The target is a protein containing an Activator of Hsp90 ATPase homologue 1/2-like C-terminal domain.

Target sequence: MRSVRGATVGDGTADREIVITRVISAPQELVFKAFTEVRHLSRWWGPDGFTTTTRAFEFRVGGEWNFVMHGPDGTDYQEWISWTEIAPPERIALLHGESRGDPNAFESVLTFESDGAAATRIEMHTLFPTKELRDEAIEKYHAIEGGQQTLSNLAAYVAEIVRKEVEG

Starting nanobody: EVQLVESGGGLVQPGGSLTLSCAASGFTLSDYFNAWYRQAPGKKRELVAGINPGDGTKYMDSVKGRFTISRDNAKNSVYLQMNSLRAEDTAVYYCATFAARRGVPGSVWGQGTLVTVSS

The predicted pose of the binder on its target:
């Protein structure tokens, strides 16, 4: 395992992997909850500058999130996620592509570990079908930066929820 | 390493001009949508101007005719020429680059450069 721009990149069979970790200042259950409803996901999912519109959402094993991601230049990207494992509050696994049956879809496993009562260590472990697709994601589509920003937006969102609960 | 670095911010009087620069390293800027965003205290970050790989441009309404985005491919840089500056243009300005494919959205952002328009 080695670090590339603050992310961990695997060796061996893992030359198709990207691993991104972040400590989030929120309880594990709240961080996990931010994935479970589209009203949360639509507020934080994705790197800065992108927004989403959901077509269908069902958070269960075998359920899907079918959505459109809107780029700042006005380009729309068809997105599809299938939830392959849900183990509250500690683990979510998913398959992510453009549509059901996408041969280039990648897998992601998210783990949520308590880091004290008020903090969570989240790890996003992504496995691409090939080294070529992983390298393309890093080199052409800035997947490391995008993944880091996505987790930063999650952190900001859950902190906002915590702050509103304290204030209110 | 993939990086965007802004420069050129500063204090300027109303009606004045500034040129912001954004140098990219680790990737070819002209392959992507490049944009300038700005964020004033207490406000949402907003898209100011953008330029496509095909050199098409877009601007927010309040800056049309005053601001010009441009790109110099040889220097791997994007610029924002700001003329006829107003107090409401005061903000931290960010350079950003965007790409996405097959569920892999990416953006690269600079650290920001402060523009203050004040007498």
């Amino acid at each position: 395992m080695r670090s590339v721009r603050g992310a961990t990149v695997g060796d061996g069979t893992a030359d198709r992997e990207i691993v991104i970790t972040r400590v989030i200042s929120a309880p594990q259950e709240l961080v996990f909850k931010a994935f479970t409803e589209v009203r949360h996901l639509s507020r934080w999912w994705g790197p800065d500058g992108f927004t989403t519109t959901t077509r269908a959402f069902e958070f269960r094993v075998g359920g899907e999130w079918n959505f459109v991601m809107h780029g700042p230049d006005g380009t729309d990207y068809q997105e599809w996620i299938s939830w392959t494992e849900i183990a509250p509050p500690e683990r979510i696994a998913l398959l992510h592509g453009e549509s059901r049956g996408d041969p280039n879809a990648f897998e992601s496993v998210l783990t949520f570990e308590s880091d004290g009562a008020a903090a969570t260590r989240i790890e996003m472990h992504t496995l691409f079908p090939t080294k070529e697709l992983r390298d393309e994601a890093i080199e052409k589509y800035h997947a490391i930066e995008g993944g880091q920003q996505t987790l930063s937006n999650l952190a900001a969102y859950v902190a906002e929820i915590v702050r509103k609960e304290v204030e209110g | 390493e993939v990086q965007l670095v802004e420069s050129g911010g500063g204090l300027v009087q109303p009606g004045g001009s500034l040129t912001l620069s954004c140098a990219a390293s680790g990737f070819t800027l002209s392959d992507y949508f490049n944009a300038w965003y700005r964020q004033a205290p207490g406000k949402k970050r907003e898209l100011v101007a953008g330029i496509n790989p095909g050199d098409g441009t877009k601007y927010m309404d309040s800056v049309k005719g005053r601001f010009t985005i441009s790109r110099d491919n040889a220097k791997n840089s994007v610029y924002l020429q700001m003329n006829s500056l107003r107090a409401e243009d005061t903000a931290v300005y960010y350079c950003a680059t965007f790409a996405a494919r097959r569920g892999v959205p990416g953006s690269v952002w600079g650290q920001g450069t402060l523009v203050t328009v004040s007498s």

The target's site includes a largely hydrophobic patch (P47, F50, M69, P72, Y77), a strand-and-loop region from H96 to F106, and a mostly helical stretch from E136 to Q149. Numbering is sequential along each chain, not by an antibody scheme. All structures and binding outcomes here are computed, and none comes from an experiment.

## Mutant 1

D55G/A99G is predicted to diminish binding sharply relative to the starting design. In the binder, CDR2's D55 has no steady contact, while CDR3's A99 rests against target Y141. The mutant cannot be placed reliably, so lost packing and looser loops are only possible explanations.

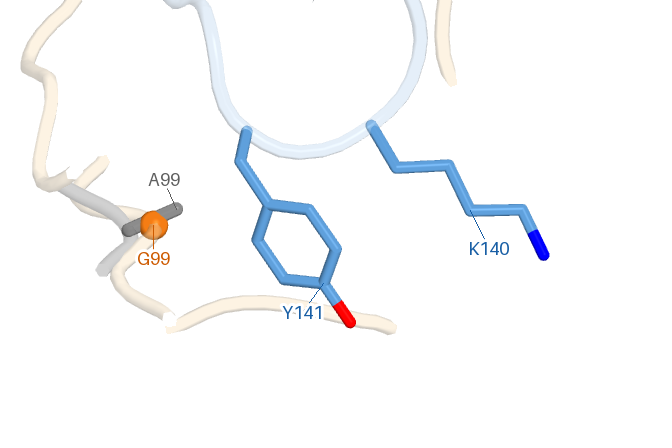
A99G near target K140 and Y141, with the old side chain gray, the new one orange and target residues blue. Throughout, dashed lines are the polar contacts of just the one model drawn; the discussion ignores those that don't recur across predictions.

## Mutant 2

F33Y/G103F is predicted to be deleterious. Either ring at CDR1 position 33 meets target P72 and D73. In CDR3, F103 trades glycine's backbone hydrogen bond to target E79 for packing against H96, G97, E98, N104 and F106. Binder K58 also loses its hydrogen bond to target P72, and these losses may outweigh the new packing.

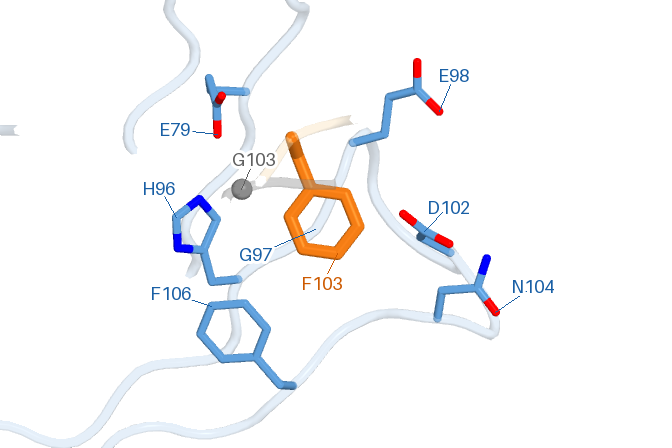
G103F among target E79, H96, E98 and F106.

## Mutant 3

F98H/P105I is predicted to stabilize the complex and becomes the best design so far. In CDR3, H98 keeps target F50 and P72 but loses G49, while I105 touches the same P47, F50 and M69 as proline. Isoleucine may fit this hydrophobic patch better or relax the loop, but neither mutation is tested alone.

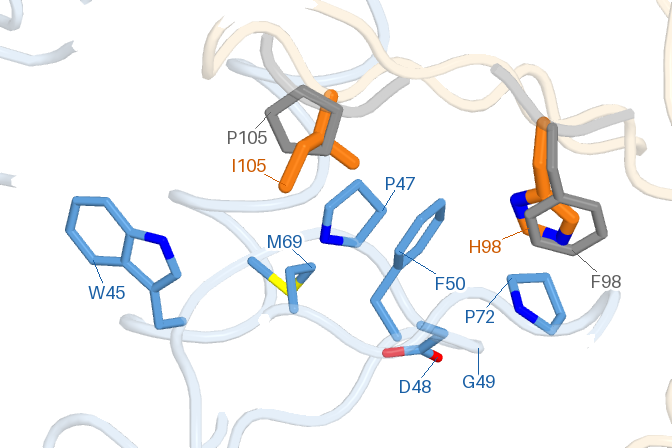
F98H and P105I beside target P47, F50, M69 and P72.

## Mutant 4

With F33Y/A100L/G106S, the nanobody is predicted to bind much more weakly. Beforehand, binder A100 contacts target Y77, and binder G106 shares a backbone hydrogen bond with target Y141. Larger side chains might crowd CDR3, but no dependable pose emerges to show this.

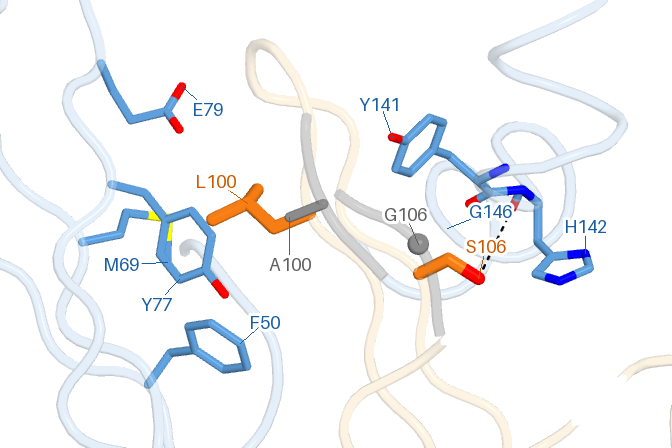
A100L and G106S near target Y77 and Y141.

## Mutant 5

F33M/K58R is predicted to destabilize the complex greatly. Methionine retains target P72 and D73 and adds F50 and Y77, while arginine shifts the CDR2 hydrogen bond from the backbone of target P72 to G71. Binder F27 leaves target H142, but the contacts hardly explain so large a setback.

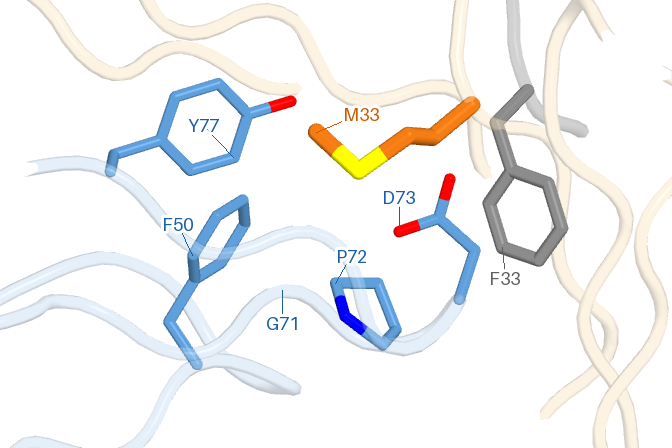
F33M beside target F50, P72, D73 and Y77.

## Mutant 6

F27S/G103W is predicted to diminish binding. In CDR1, S27 replaces packing against target H142 with a hydrogen bond. Tryptophan spreads over target G97, E98 and N104 through F106 and hydrogen-bonds to D102. Its bulk may displace binder V104, which loses target F128 and A143.

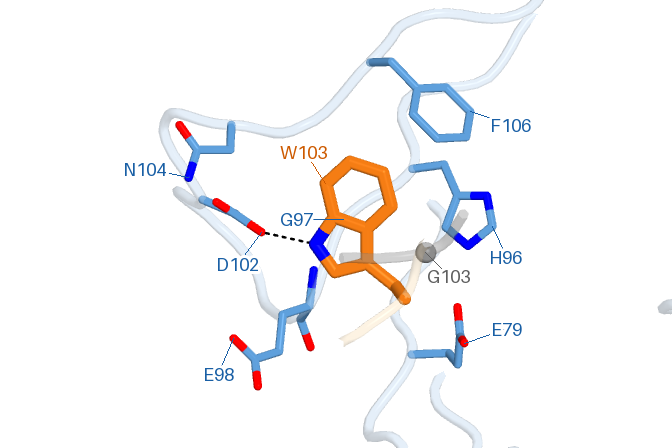
G103W among target E98, D102, N104 and F106.

## Mutant 7

H98F/V104I/I105P is predicted to bind more weakly. This amounts to the starting design plus V104I. Where valine reaches target F106, F128, A137 and A143, isoleucine only grazes Y141. The extra carbon may fit poorly, though undoing mutant 3 could also account for the result.

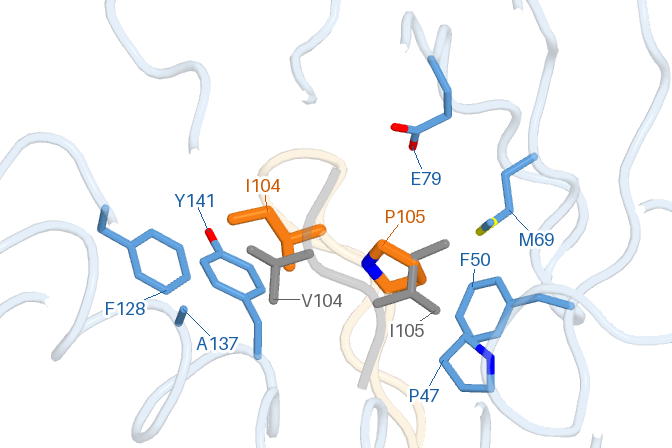
V104I and I105P near target F50, M69, F128 and Y141.

## Mutant 8

H98F/G103F/G106S is predicted to boost binding, and all three mutations carry forward. Binder F98 regains target G49, and F103 covers target H96, G97, E98, N104 and F106, where glycine offered little. Binder S106 maintains a hydrogen bond to the target's Y141 backbone, and I105 extends to target Y77. Each mutation appeared earlier in a losing combination, so context seems to matter.

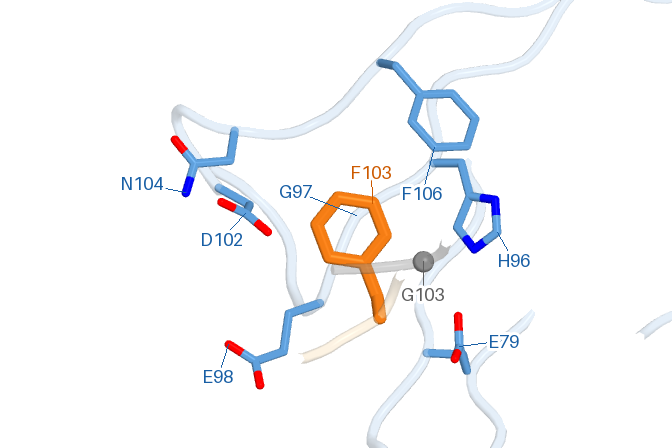
G103F beside target H96, G97, E98, N104 and F106.

## Mutant 9

A100R/I105P is predicted to be strongly deleterious. Arginine keeps target Y77 and adds a salt bridge to E79, while proline loses isoleucine's reach to Y77. The charge pair may not repay the cost of accommodating a long side chain and stiffening the loop.

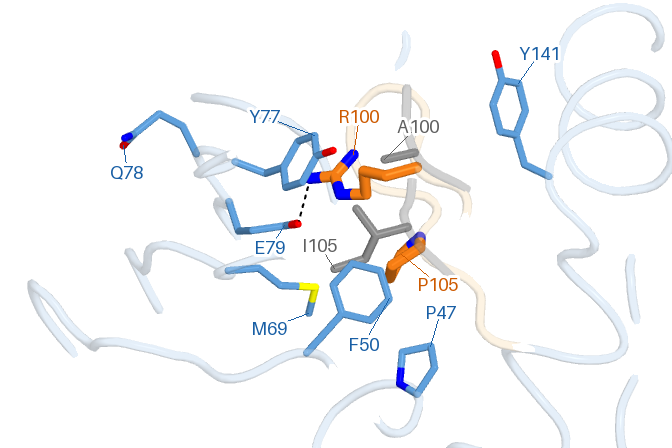
A100R and I105P near target F50, Y77 and E79.

## Mutant 10

For Y32R/S107F, predicted binding falls steeply. In CDR1, Y32 hydrogen-bonds to the backbone of target K140 and lies against H142, whereas arginine finds no lasting partner. In CDR3, F107 gains target P47 and F50 but gives up serine's hydrogen bonds to D48 and Q149, keeping only its backbone bond to Q149. Both hydroxyls may be useful anchors.

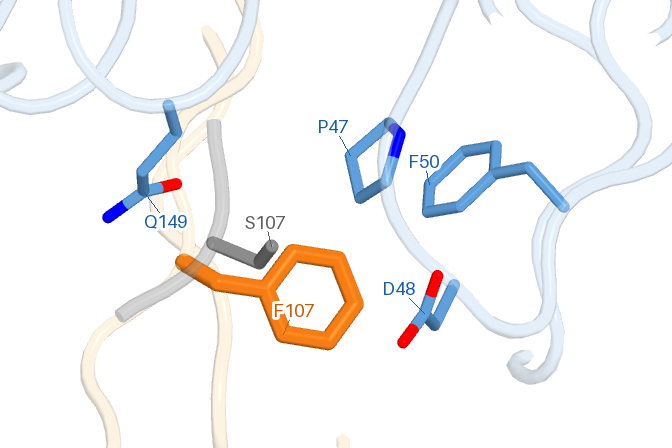
S107F beside target P47, D48, F50 and Q149.

## Mutant 11

F27S/A100G is predicted to be beneficial, making it the best design so far. Serine hydrogen-bonds to target H142, while glycine merely brushes Y77 and Y141. Binder V2, in the framework, gains target H142 and a backbone hydrogen bond to E145, which binder V108 now touches too. Smaller side chains may let the nanobody settle against this helical stretch.

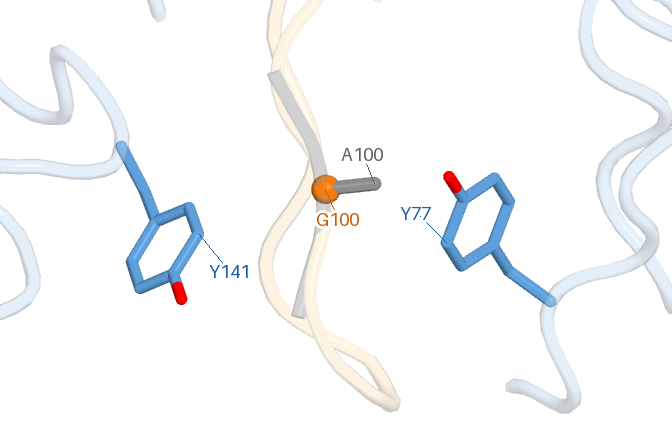
A100G near target Y77 and Y141.

## Mutant 12

R102L/F103V is predicted to destabilize the complex. Leucine in CDR3 still touches target E98 but cannot reproduce arginine's salt bridges to E98 and D102. Valine keeps most of phenylalanine's contacts, exchanging target N104 for E79. Lost charge pairing is a plausible cause, although the smaller surface at 103 may contribute.

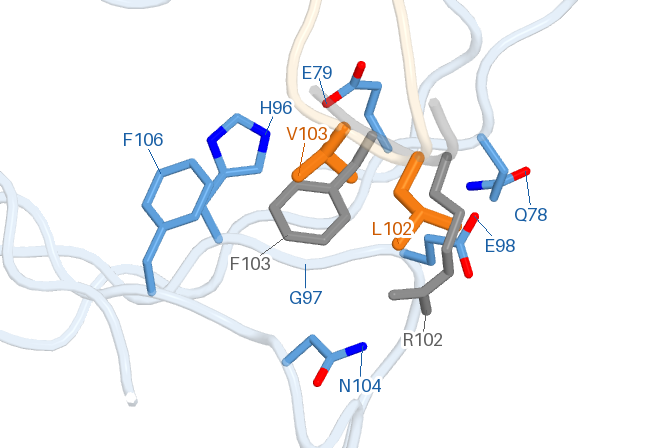
R102L and F103V among target E79, H96, E98 and N104.

## Mutant 13

Y32K/F103L/S106R is predicted to bind far more weakly. Lysine loses tyrosine's hold on target K140 and H142, and leucine no longer reaches N104. Arginine hydrogen-bonds to target H142 instead of the Y141 backbone, perhaps competing with binder S27, whose bond to H142 disappears.

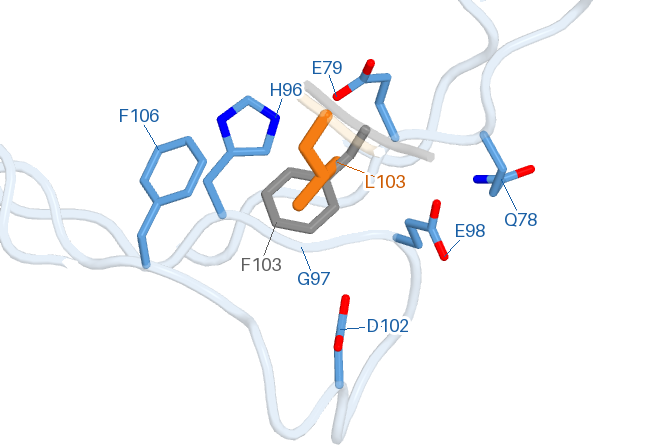
F103L beside target H96, G97, E98 and F106.

## Mutant 14

A99Y/S107H is predicted to diminish binding substantially. Tyrosine keeps target Y141 and adds H142, while histidine retains the bonds to Q149 and touches P47 but loses the bond to D48. Binder S27 and Y32 both lose contact with target H142, suggesting crowding there.

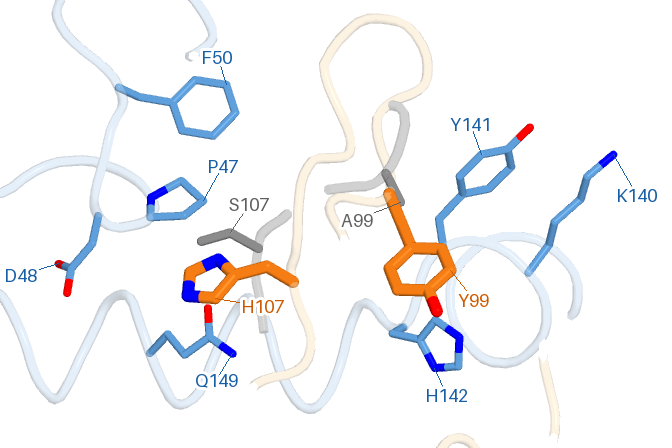
A99Y and S107H near target D48, Y141, H142 and Q149.

## Mutant 15

S27F/F103G, which restores two starting residues, is predicted to be deleterious. The hydrogen bond to target H142 reverts to packing, and glycine only skims target E79, H96 and F106. Binder V104 recovers some packing, apparently too little to offset the missing ring and the contacts that binder V2 and V108 lose at target E145.

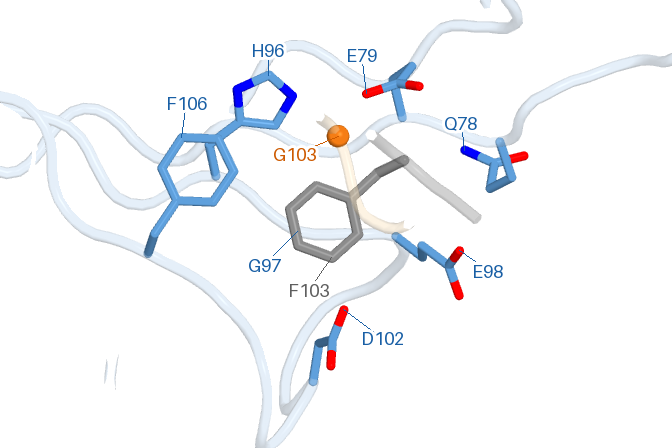
F103G near target E79, H96, E98 and F106.

## Mutant 16

F33N/R102Y is predicted to destabilize the complex severely. It removes both the ring lying against target P72 and D73 and the charge paired with target E98 and D102. Either loss could matter, but the modelled placement is too uncertain to tell.

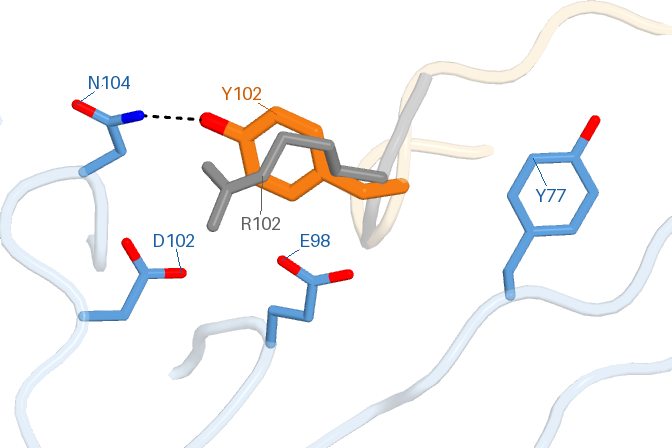
R102Y near target Y77, E98, D102 and N104.

## What the target wants

The best design overall is mutant 11, which carries F27S/A100G/G103F/P105I/G106S. It is predicted to bind much more tightly than the starting design, with a confidently modelled interface.

Final sequence: EVQLVESGGGLVQPGGSLTLSCAASGSTLSDYFNAWYRQAPGKKRELVAGINPGDGTKYMDSVKGRFTISRDNAKNSVYLQMNSLRAEDTAVYYCATFAGRRFVISSVWGQGTLVTVSS

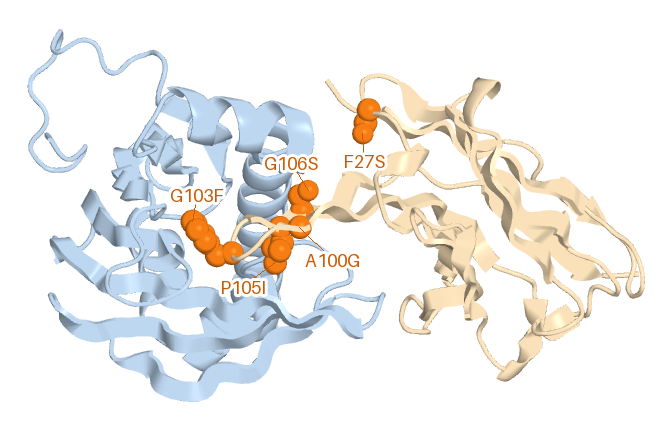
The final complex, with the target pale blue, the binder pale orange and side chains that differ from the start as orange spheres.

The predictions favor a CDR3 with hydrophobic side chains on two surfaces: F98 and I105 around target F50, and F103 across target H96 to F106. Beside them, they favor a positive R102 facing target E98 and D102, and small hydrogen-bonding serines at 106 and 107 for target Y141, D48 and Q149. In CDR1, the preferred set is a small polar S27 at target H142, Y32 bonding to the target's K140 backbone, and an aromatic F33 against target P72.

Binder positions 99 and 100 appear best kept small, as alanine and glycine respectively. The predictions disfavor combinations that add bulk there or at 107, put a positive charge at 32, or replace F33 or R102. Because the mutations come in groups, these preferences are inferences, and extra contacts alone do not ensure better predicted binding.